# Editing a nanobody against LptC

The target was the lipopolysaccharide export system protein LptC from Pasteurellaceae.

Target sequence: MALSDKIEHYTVNEQTLFTAPLVYLYPTTSNEKEQNPNQNVDFFSTQNWKLSANQARLTKDQILYLEGNVVVQSLTSDSRLQRIETESAVVNLKTQDMTSETQVKIKGKNFSSTGLKLVGNLRQQVATLKEQVKTYYEVSKQ

Starting nanobody: QVQLVESGGGLVQAGGSLRLSCAASGSVLFIGGWGWYRQAPGKQRELVAAINNRDRIKYADSVKGRFTLSRDNAKNTVYLQMNSLKPEDTAVYYCNVGSGGEYWGQGTQVTVSS

Structure prediction before any mutation:
Amino acid sequence: MALSDKIEHYTVNEQTLFTAPLVYLYPTTSNEKEQNPNQNVDFFSTQNWKLSANQARLTKDQILYLEGNVVVQSLTSDSRLQRIETESAVVNLKTQDMTSETQVKIKGKNFSSTGLKLVGNLRQQVATLKEQVKTYYEVSKQ
Amino acid sequence: QVQLVESGGGLVQAGGSLRLSCAASGSVLFIGGWGWYRQAPGKQRELVAAINNRDRIKYADSVKGRFTLSRDNAKNTVYLQMNSLKPEDTAVYYCNVGSGGEYWGQGTQVTVSS
């Protein structure tokens, strides 16, 4: 589900431009459950995501280009991975693959990390920062 | 893009114990969930134990009470402690990340003799 301040569709290249988009991603669709009813998808795919940015561009192939104050926020409060912030990102809405070529900040339940060149998958919850990685573990036990 | 290496398999007598390890490649920052699977000859690969991004753990009924999954998030490593091993536990054991998708290790053989 997507919400936006402004939506523009360009028929020449079948692209849709969103101003101030909010995009909600769910872990499993009805089609995925019907095709794979016996997989452990529900156990591993436990997160709902909210994507926001200053603008987004959606292609025919369901590739979402996000620009400006990109925030990927977990809607599951007890998740280990909580938040990803960057200035530019690409999300494949079919696979939930995500990349960013700019600086990325990642916030988890008890860690934070910064680096460059994010490659990850939101559904499978795997993430790599390829360059300049700094990770801080929280010492919040009292 | 993620490389996984299983270790800790071997030959053990029934009633014995083994500890399996699976480590992800050093460039990976975060892995939300892990699964241990096994495949015996002529059988389908089955889930043995799993942990998700909310730290929930589940086990196959055949191994409950005997196997224990744990993980070390800083090392991107998951473990499977296998106690009270039975001949029917003989299989190749695989680790996986995510929902059972494309990120698999090459497997480690566990053989339990009677």

All structures and outcomes here were predicted by computer, and none was measured in an assay.

## 1. K to P at position 58

Changing K to P at position 58, in CDR2, was predicted to impair binding severely. The lysine had hydrogen-bonded to target N40 and rested against target F43, whereas the proline candidate could not be placed reliably. Besides removing that side chain, proline may have distorted the local backbone.

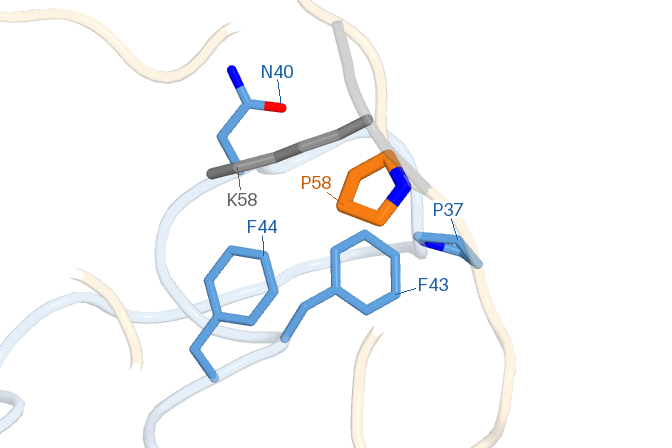
K to P at position 58, with the old side chain in gray, the new one in orange, and target P37, N40, F43 and F44 in blue. The close-ups each come from a single predicted structure, whose polar contacts are dashed; some don't hold up in repeat predictions, and the text doesn't count them.

## 2. S to T at position 99

In CDR3, S to T at position 99 was predicted to be neutral. Serine had leaned on target F44, while threonine hydrogen-bonded to target Q124 instead. The trade was apparently even, and the starting design remained the current lead.

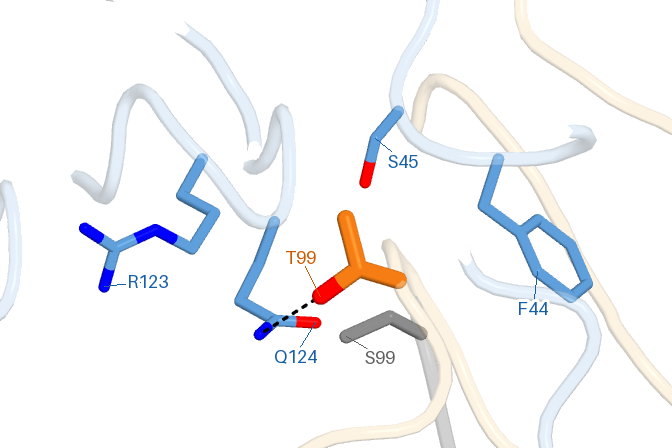
S to T at position 99, with target F44, R123 and Q124.

## 3. Edits at positions 29, 51, 52 and 58

This candidate combined L to H at position 29, I to K at 51, N to T at 52 and K to T at 58. By the model, it was far less likely to bind, and no dependable complex emerged.

In CDR1, L29 had packed against target S113 and L129. In CDR2, N52 and K58 had both contacted target F43, which I51 only grazed. Two patches were altered at once, so no single edit could be blamed.

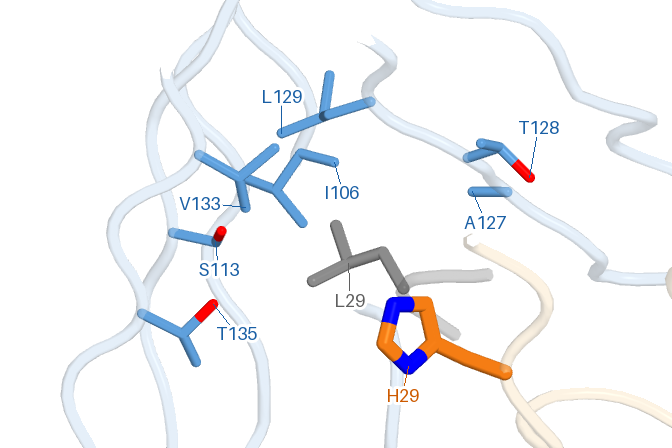
L to H at position 29, overlaid on the earlier pose, with target S113, A127 and L129.

## 4. L to I at position 29

L to I at position 29 was predicted to improve binding. Isoleucine kept the backbone hydrogen bond to target A127 and the contact with target L129, and exchanged packing against target S113 for I106, A127 and T128. Binder V97 also gained contact with target V126.

Isoleucine branches near the backbone and favors extended conformations, which plausibly suited a residue paired with a target strand. This candidate became the current lead.

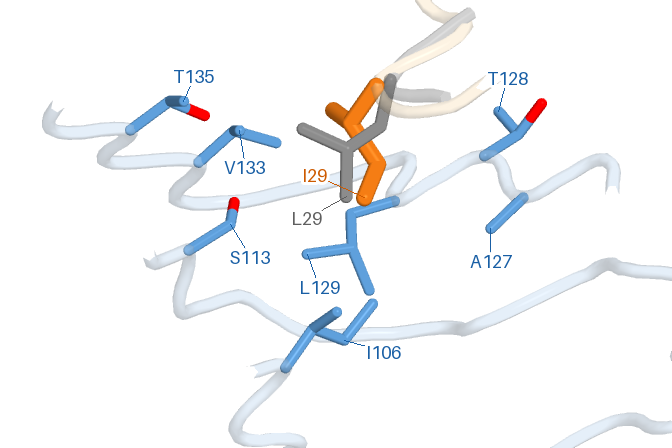
L to I at position 29, with target I106, A127, T128 and L129.

## 5. S to G at position 99

S to G at position 99 was expected to leave affinity about the same. Glycine only brushed target F44, and binder V97 lost target V126, while binder D55 gained contact with target R80. The serine side chain seemed dispensable, but the edit was not kept.

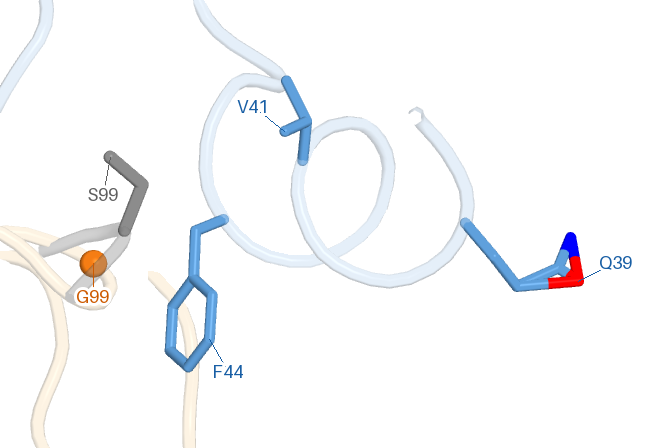
S to G at position 99, with target Q39, V41 and F44.

## 6. I to E at position 29

The edit of I to E at position 29 was predicted to be highly deleterious. Isoleucine had lain against target I106, A127, T128 and L129, and glutamate gave no convincing bound arrangement. Burying a negative charge in this largely nonpolar patch was probably too costly.

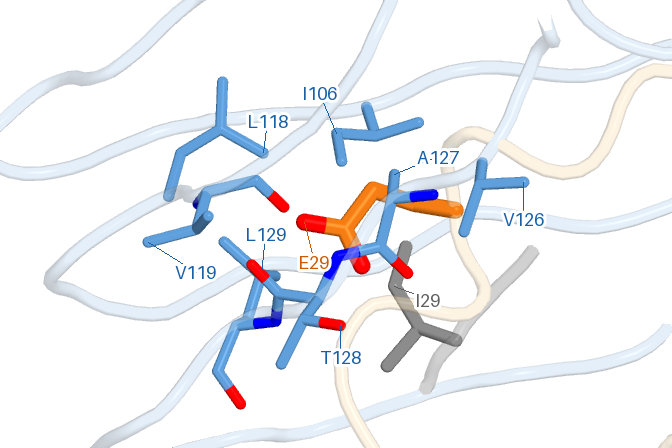
I to E at position 29, overlaid on the earlier pose, with target I106, A127 and L129.

## 7. G to S at position 101

G to S at position 101, in CDR3, was predicted to be harmless. Both residues merely skimmed target Q124, so the added hydroxyl apparently had little to engage. The current lead stood.

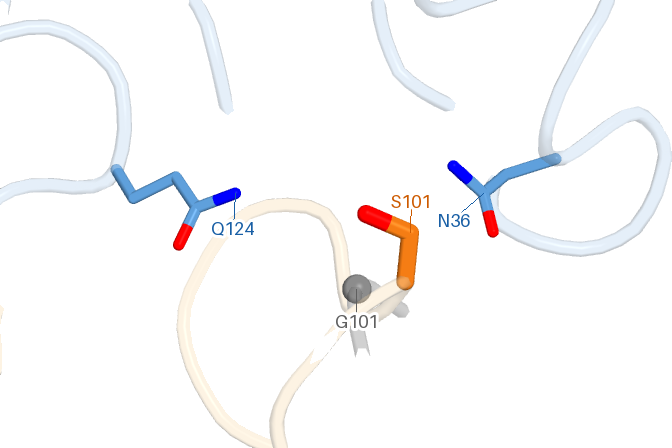
G to S at position 101, with target N36 and Q124.

## 8. V to L at position 97

Predicted binding hardly changed with V to L at position 97, also in CDR3. Leucine met target V126 as valine had, suggesting room for either aliphatic side chain. Binder L47 lost contact with target N40, and binder R56 lost a salt bridge to target D78, at no evident net cost. Valine was retained.

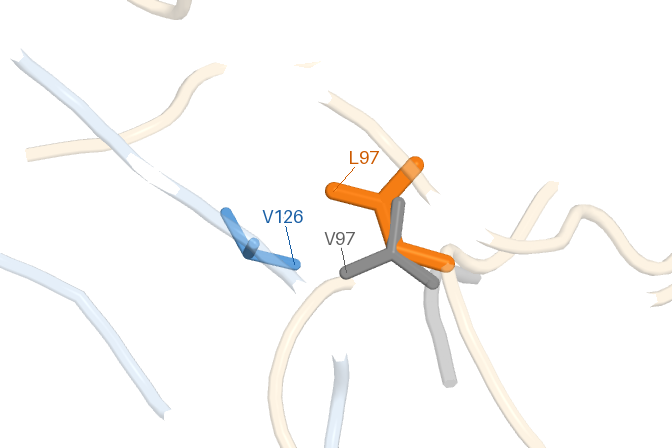
V to L at position 97, with target V126.

## 9. G to F at position 32

G to F at position 32, in CDR1, was expected to reduce affinity. The backbone hydrogen bond to target Q125 survived, and the ring added packing against target R80, L81, F111 and Q125. Binder V28 and F30 gained contacts too, but I29 lost its backbone bond to target A127 and its packing against target I106 and A127.

The new ring shared the patch already used by binder F30 and may have pushed the loop out of position. Extra contacts did not make a better design.

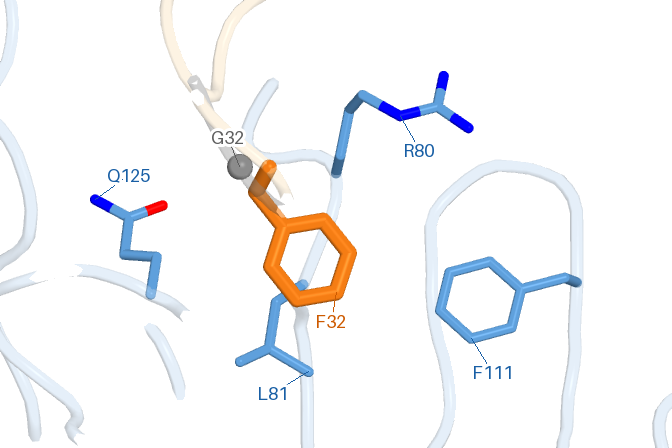
G to F at position 32, with target R80, L81, F111 and Q125.

## 10. I to M at position 29

With I to M at position 29, the nanobody was less likely to bind, by the model. Methionine kept most of isoleucine's contacts, exchanging target T128 for F111. In CDR2, however, N53 lost a hydrogen bond to target T46, R54 its salt bridge to target D78, and R56 its contact with target F43. Hydrophobicity alone seemed insufficient, perhaps because the longer chain changed how the binder sat.

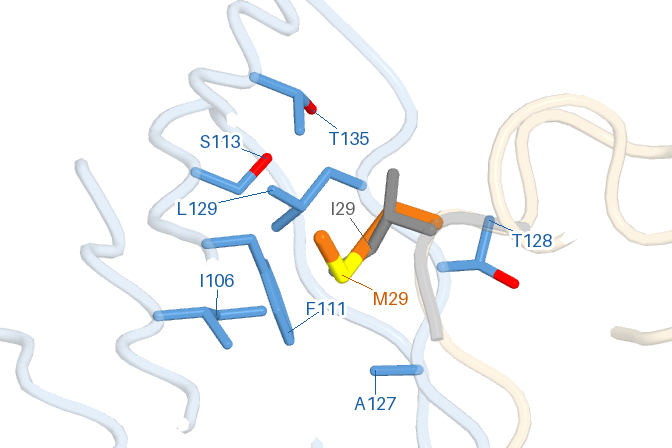
I to M at position 29, with target I106, F111, A127 and L129.

## 11. N to V at position 52

N to V at position 52 was predicted to be very harmful. Asparagine had both packed against target F43 and hydrogen-bonded to its backbone, and the valine candidate found no reliable placement. Valine's side chain cannot form that bond, which was a likely cause.

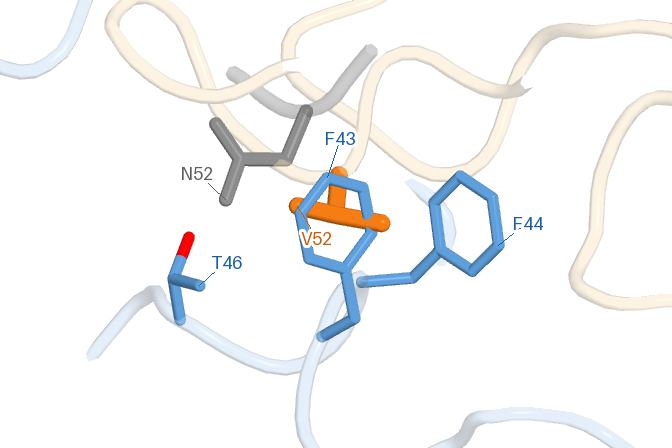
N to V at position 52, overlaid on the earlier pose, with target F43, F44 and T46.

## 12. N to F at position 52

N to F at position 52 was expected to reduce affinity sharply. No trustworthy complex formed, although a ring might seem a natural partner for target F43 and F44. With both a small and a large hydrophobe failing, the site appeared to need asparagine's compact shape and its bond to the target backbone.

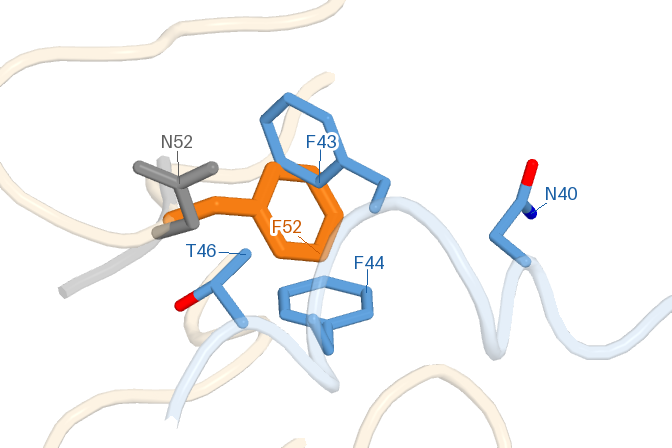
N to F at position 52, overlaid on the earlier pose, with target N40, F43 and F44.

## 13. F to H at position 30

In CDR1, F to H at position 30 was predicted to impair binding greatly. Histidine retained the packing against target R80, L81, F111 and Q125 and the backbone bond to target A127. Elsewhere, binder I31 lost its hydrogen bond to target R80, and binder I29 and V97 lost target T128 and V126, respectively.

These losses hardly explained so large a drop. The polar ring may have been poorly suited to target L81 and F111.

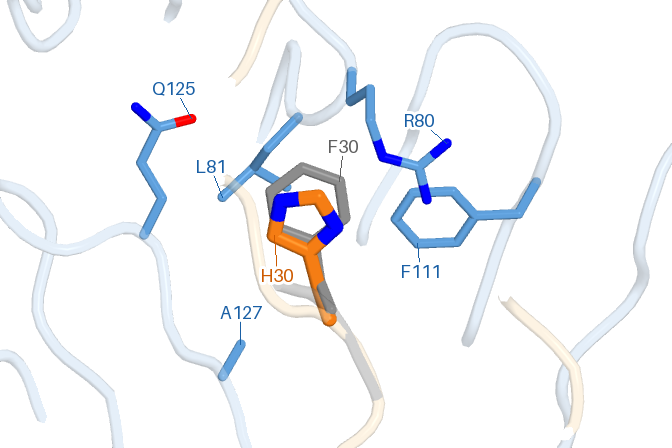
F to H at position 30, with target R80, L81, F111 and Q125.

## 14. G to N at position 101

G to N at position 101 was predicted to be neutral. Glycine's faint contact with target Q124 gave way to no consistent contact, while binder V97 and S99 lost target V126 and F44, respectively. These CDR3 contacts again seemed to matter little, and the current lead was unchanged.

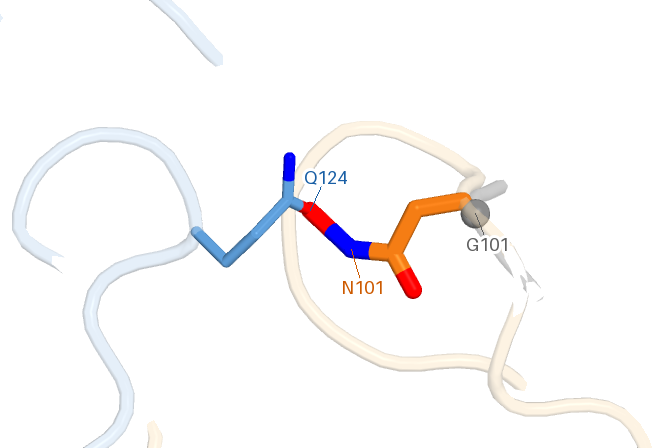
G to N at position 101, with target Q124.

## 15. Edits at positions 53, 54, 99 and 101

Together, N to Q at position 53, R to N at 54, S to G at 99 and G to S at 101 were expected to enhance affinity. All four were carried into the current lead.

Binder N53 had hydrogen-bonded to target T46, Q47, S79, R80 and Q125, whereas Q53 only packed against Q125. Binder R54's salt bridge to target D78 gave way to N54 grazing target T46. Binder R56 also lost its bridge to D78, and R71 its packing against target R80.

In return, the G99 backbone and framework Y37 hydrogen-bonded to target Q39, which S101 brushed. Binder Y103 met target V126, though E102 approached the like-charged target D97. This mixed picture did not clearly explain the gain. Each CDR3 edit had been neutral alone, hinting at the CDR2 pair or a combined effect.

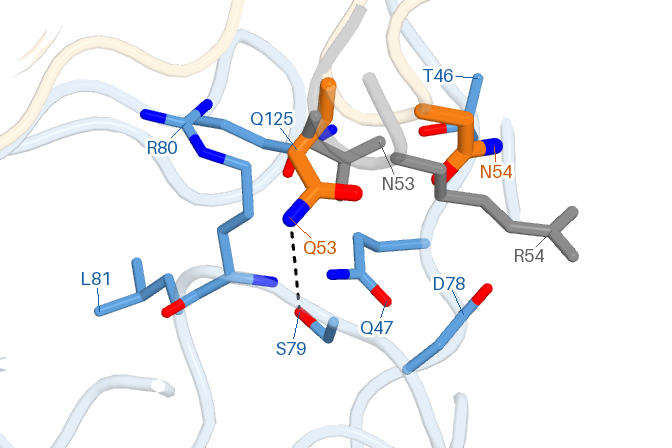
N to Q at position 53 and R to N at 54, with target T46, D78, R80 and Q125.

## 16. F to L at position 30

F to L at position 30 was predicted to be beneficial. Leucine kept target L81, F111 and Q125 and the backbone bond to target A127, and packed against A127 in place of R80. Binder Q53 gained packing against target F44 and hydrogen bonds to the backbones of target F44 and R80. Binder I29 lost target I106, and G32 and N73 lost hydrogen bonds to target R80.

A smaller side chain that stayed nonpolar may have let CDR2 settle more favorably. This candidate became the current lead.

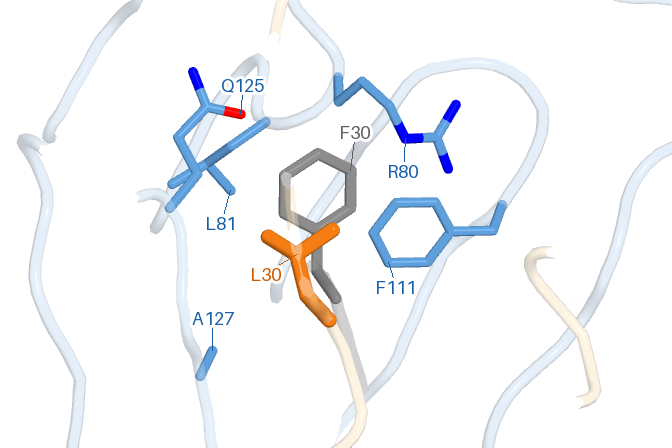
F to L at position 30, with target L81, F111, Q125 and A127.

## 17. Edits at positions 28, 32, 53 and 54

This candidate carried V to S at position 28, G to S at 32, Q to I at 53 and N to K at 54. It was much less likely to bind, by the model, and had no well-defined bound position.

Binder V28 had been marginal, and G32 had paired with the backbone of target Q125. Binder Q53 had hydrogen-bonded to target F44, R80, R123 and Q124, and N54 to target T46, Q47 and D78. Disrupting this polar network was one plausible cause, though no edit was isolated.

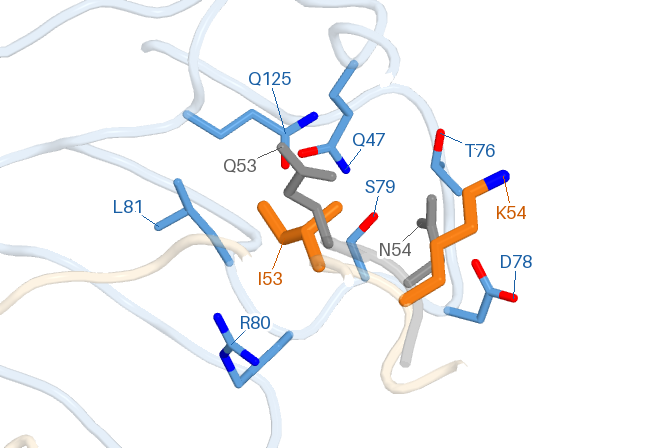
Q to I at position 53 and N to K at 54, with target Q47, D78, R80 and Q125.

## What this target wants from a binder

The best design was candidate 16, predicted to bind far better than the start. It carried I29, L30, Q53, N54, G99 and S101.

Final sequence: QVQLVESGGGLVQAGGSLRLSCAASGSVILIGGWGWYRQAPGKQRELVAAINQNDRIKYADSVKGRFTLSRDNAKNTVYLQMNSLKPEDTAVYYCNVGGGSEYWGQGTQVTVSS

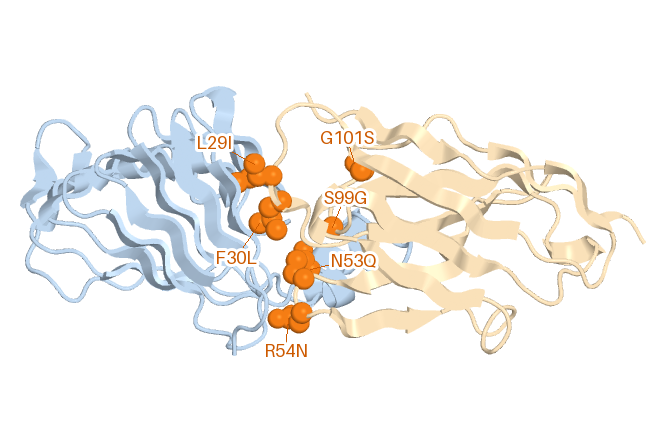
The final complex, with the target in pale blue, the binder in pale orange and side chains that differ from the start as orange spheres.

The predictions favor an interface carried by CDR1 and CDR2. In CDR1, they favor backbone pairing with target Q125 and A127, supported by branched nonpolar side chains: isoleucine at 29 against target L129, and leucine at 30 against target L81 and F111. Glycine is preferred at 32.

In CDR2, they favor asparagine at 52, bonded to the backbone of target F43, with binder A50, R56 and K58 packed around that residue. Polar amides at 53 and 54 fit the modelled hydrogen-bond network, although neither was tested alone. CDR3 positions 97, 99 and 101 appear tolerant of modest edits.

The predictions argue against glutamate or methionine at 29, a polar ring at 30, a bulky ring at 32, hydrophobic replacements at 52 and proline at 58.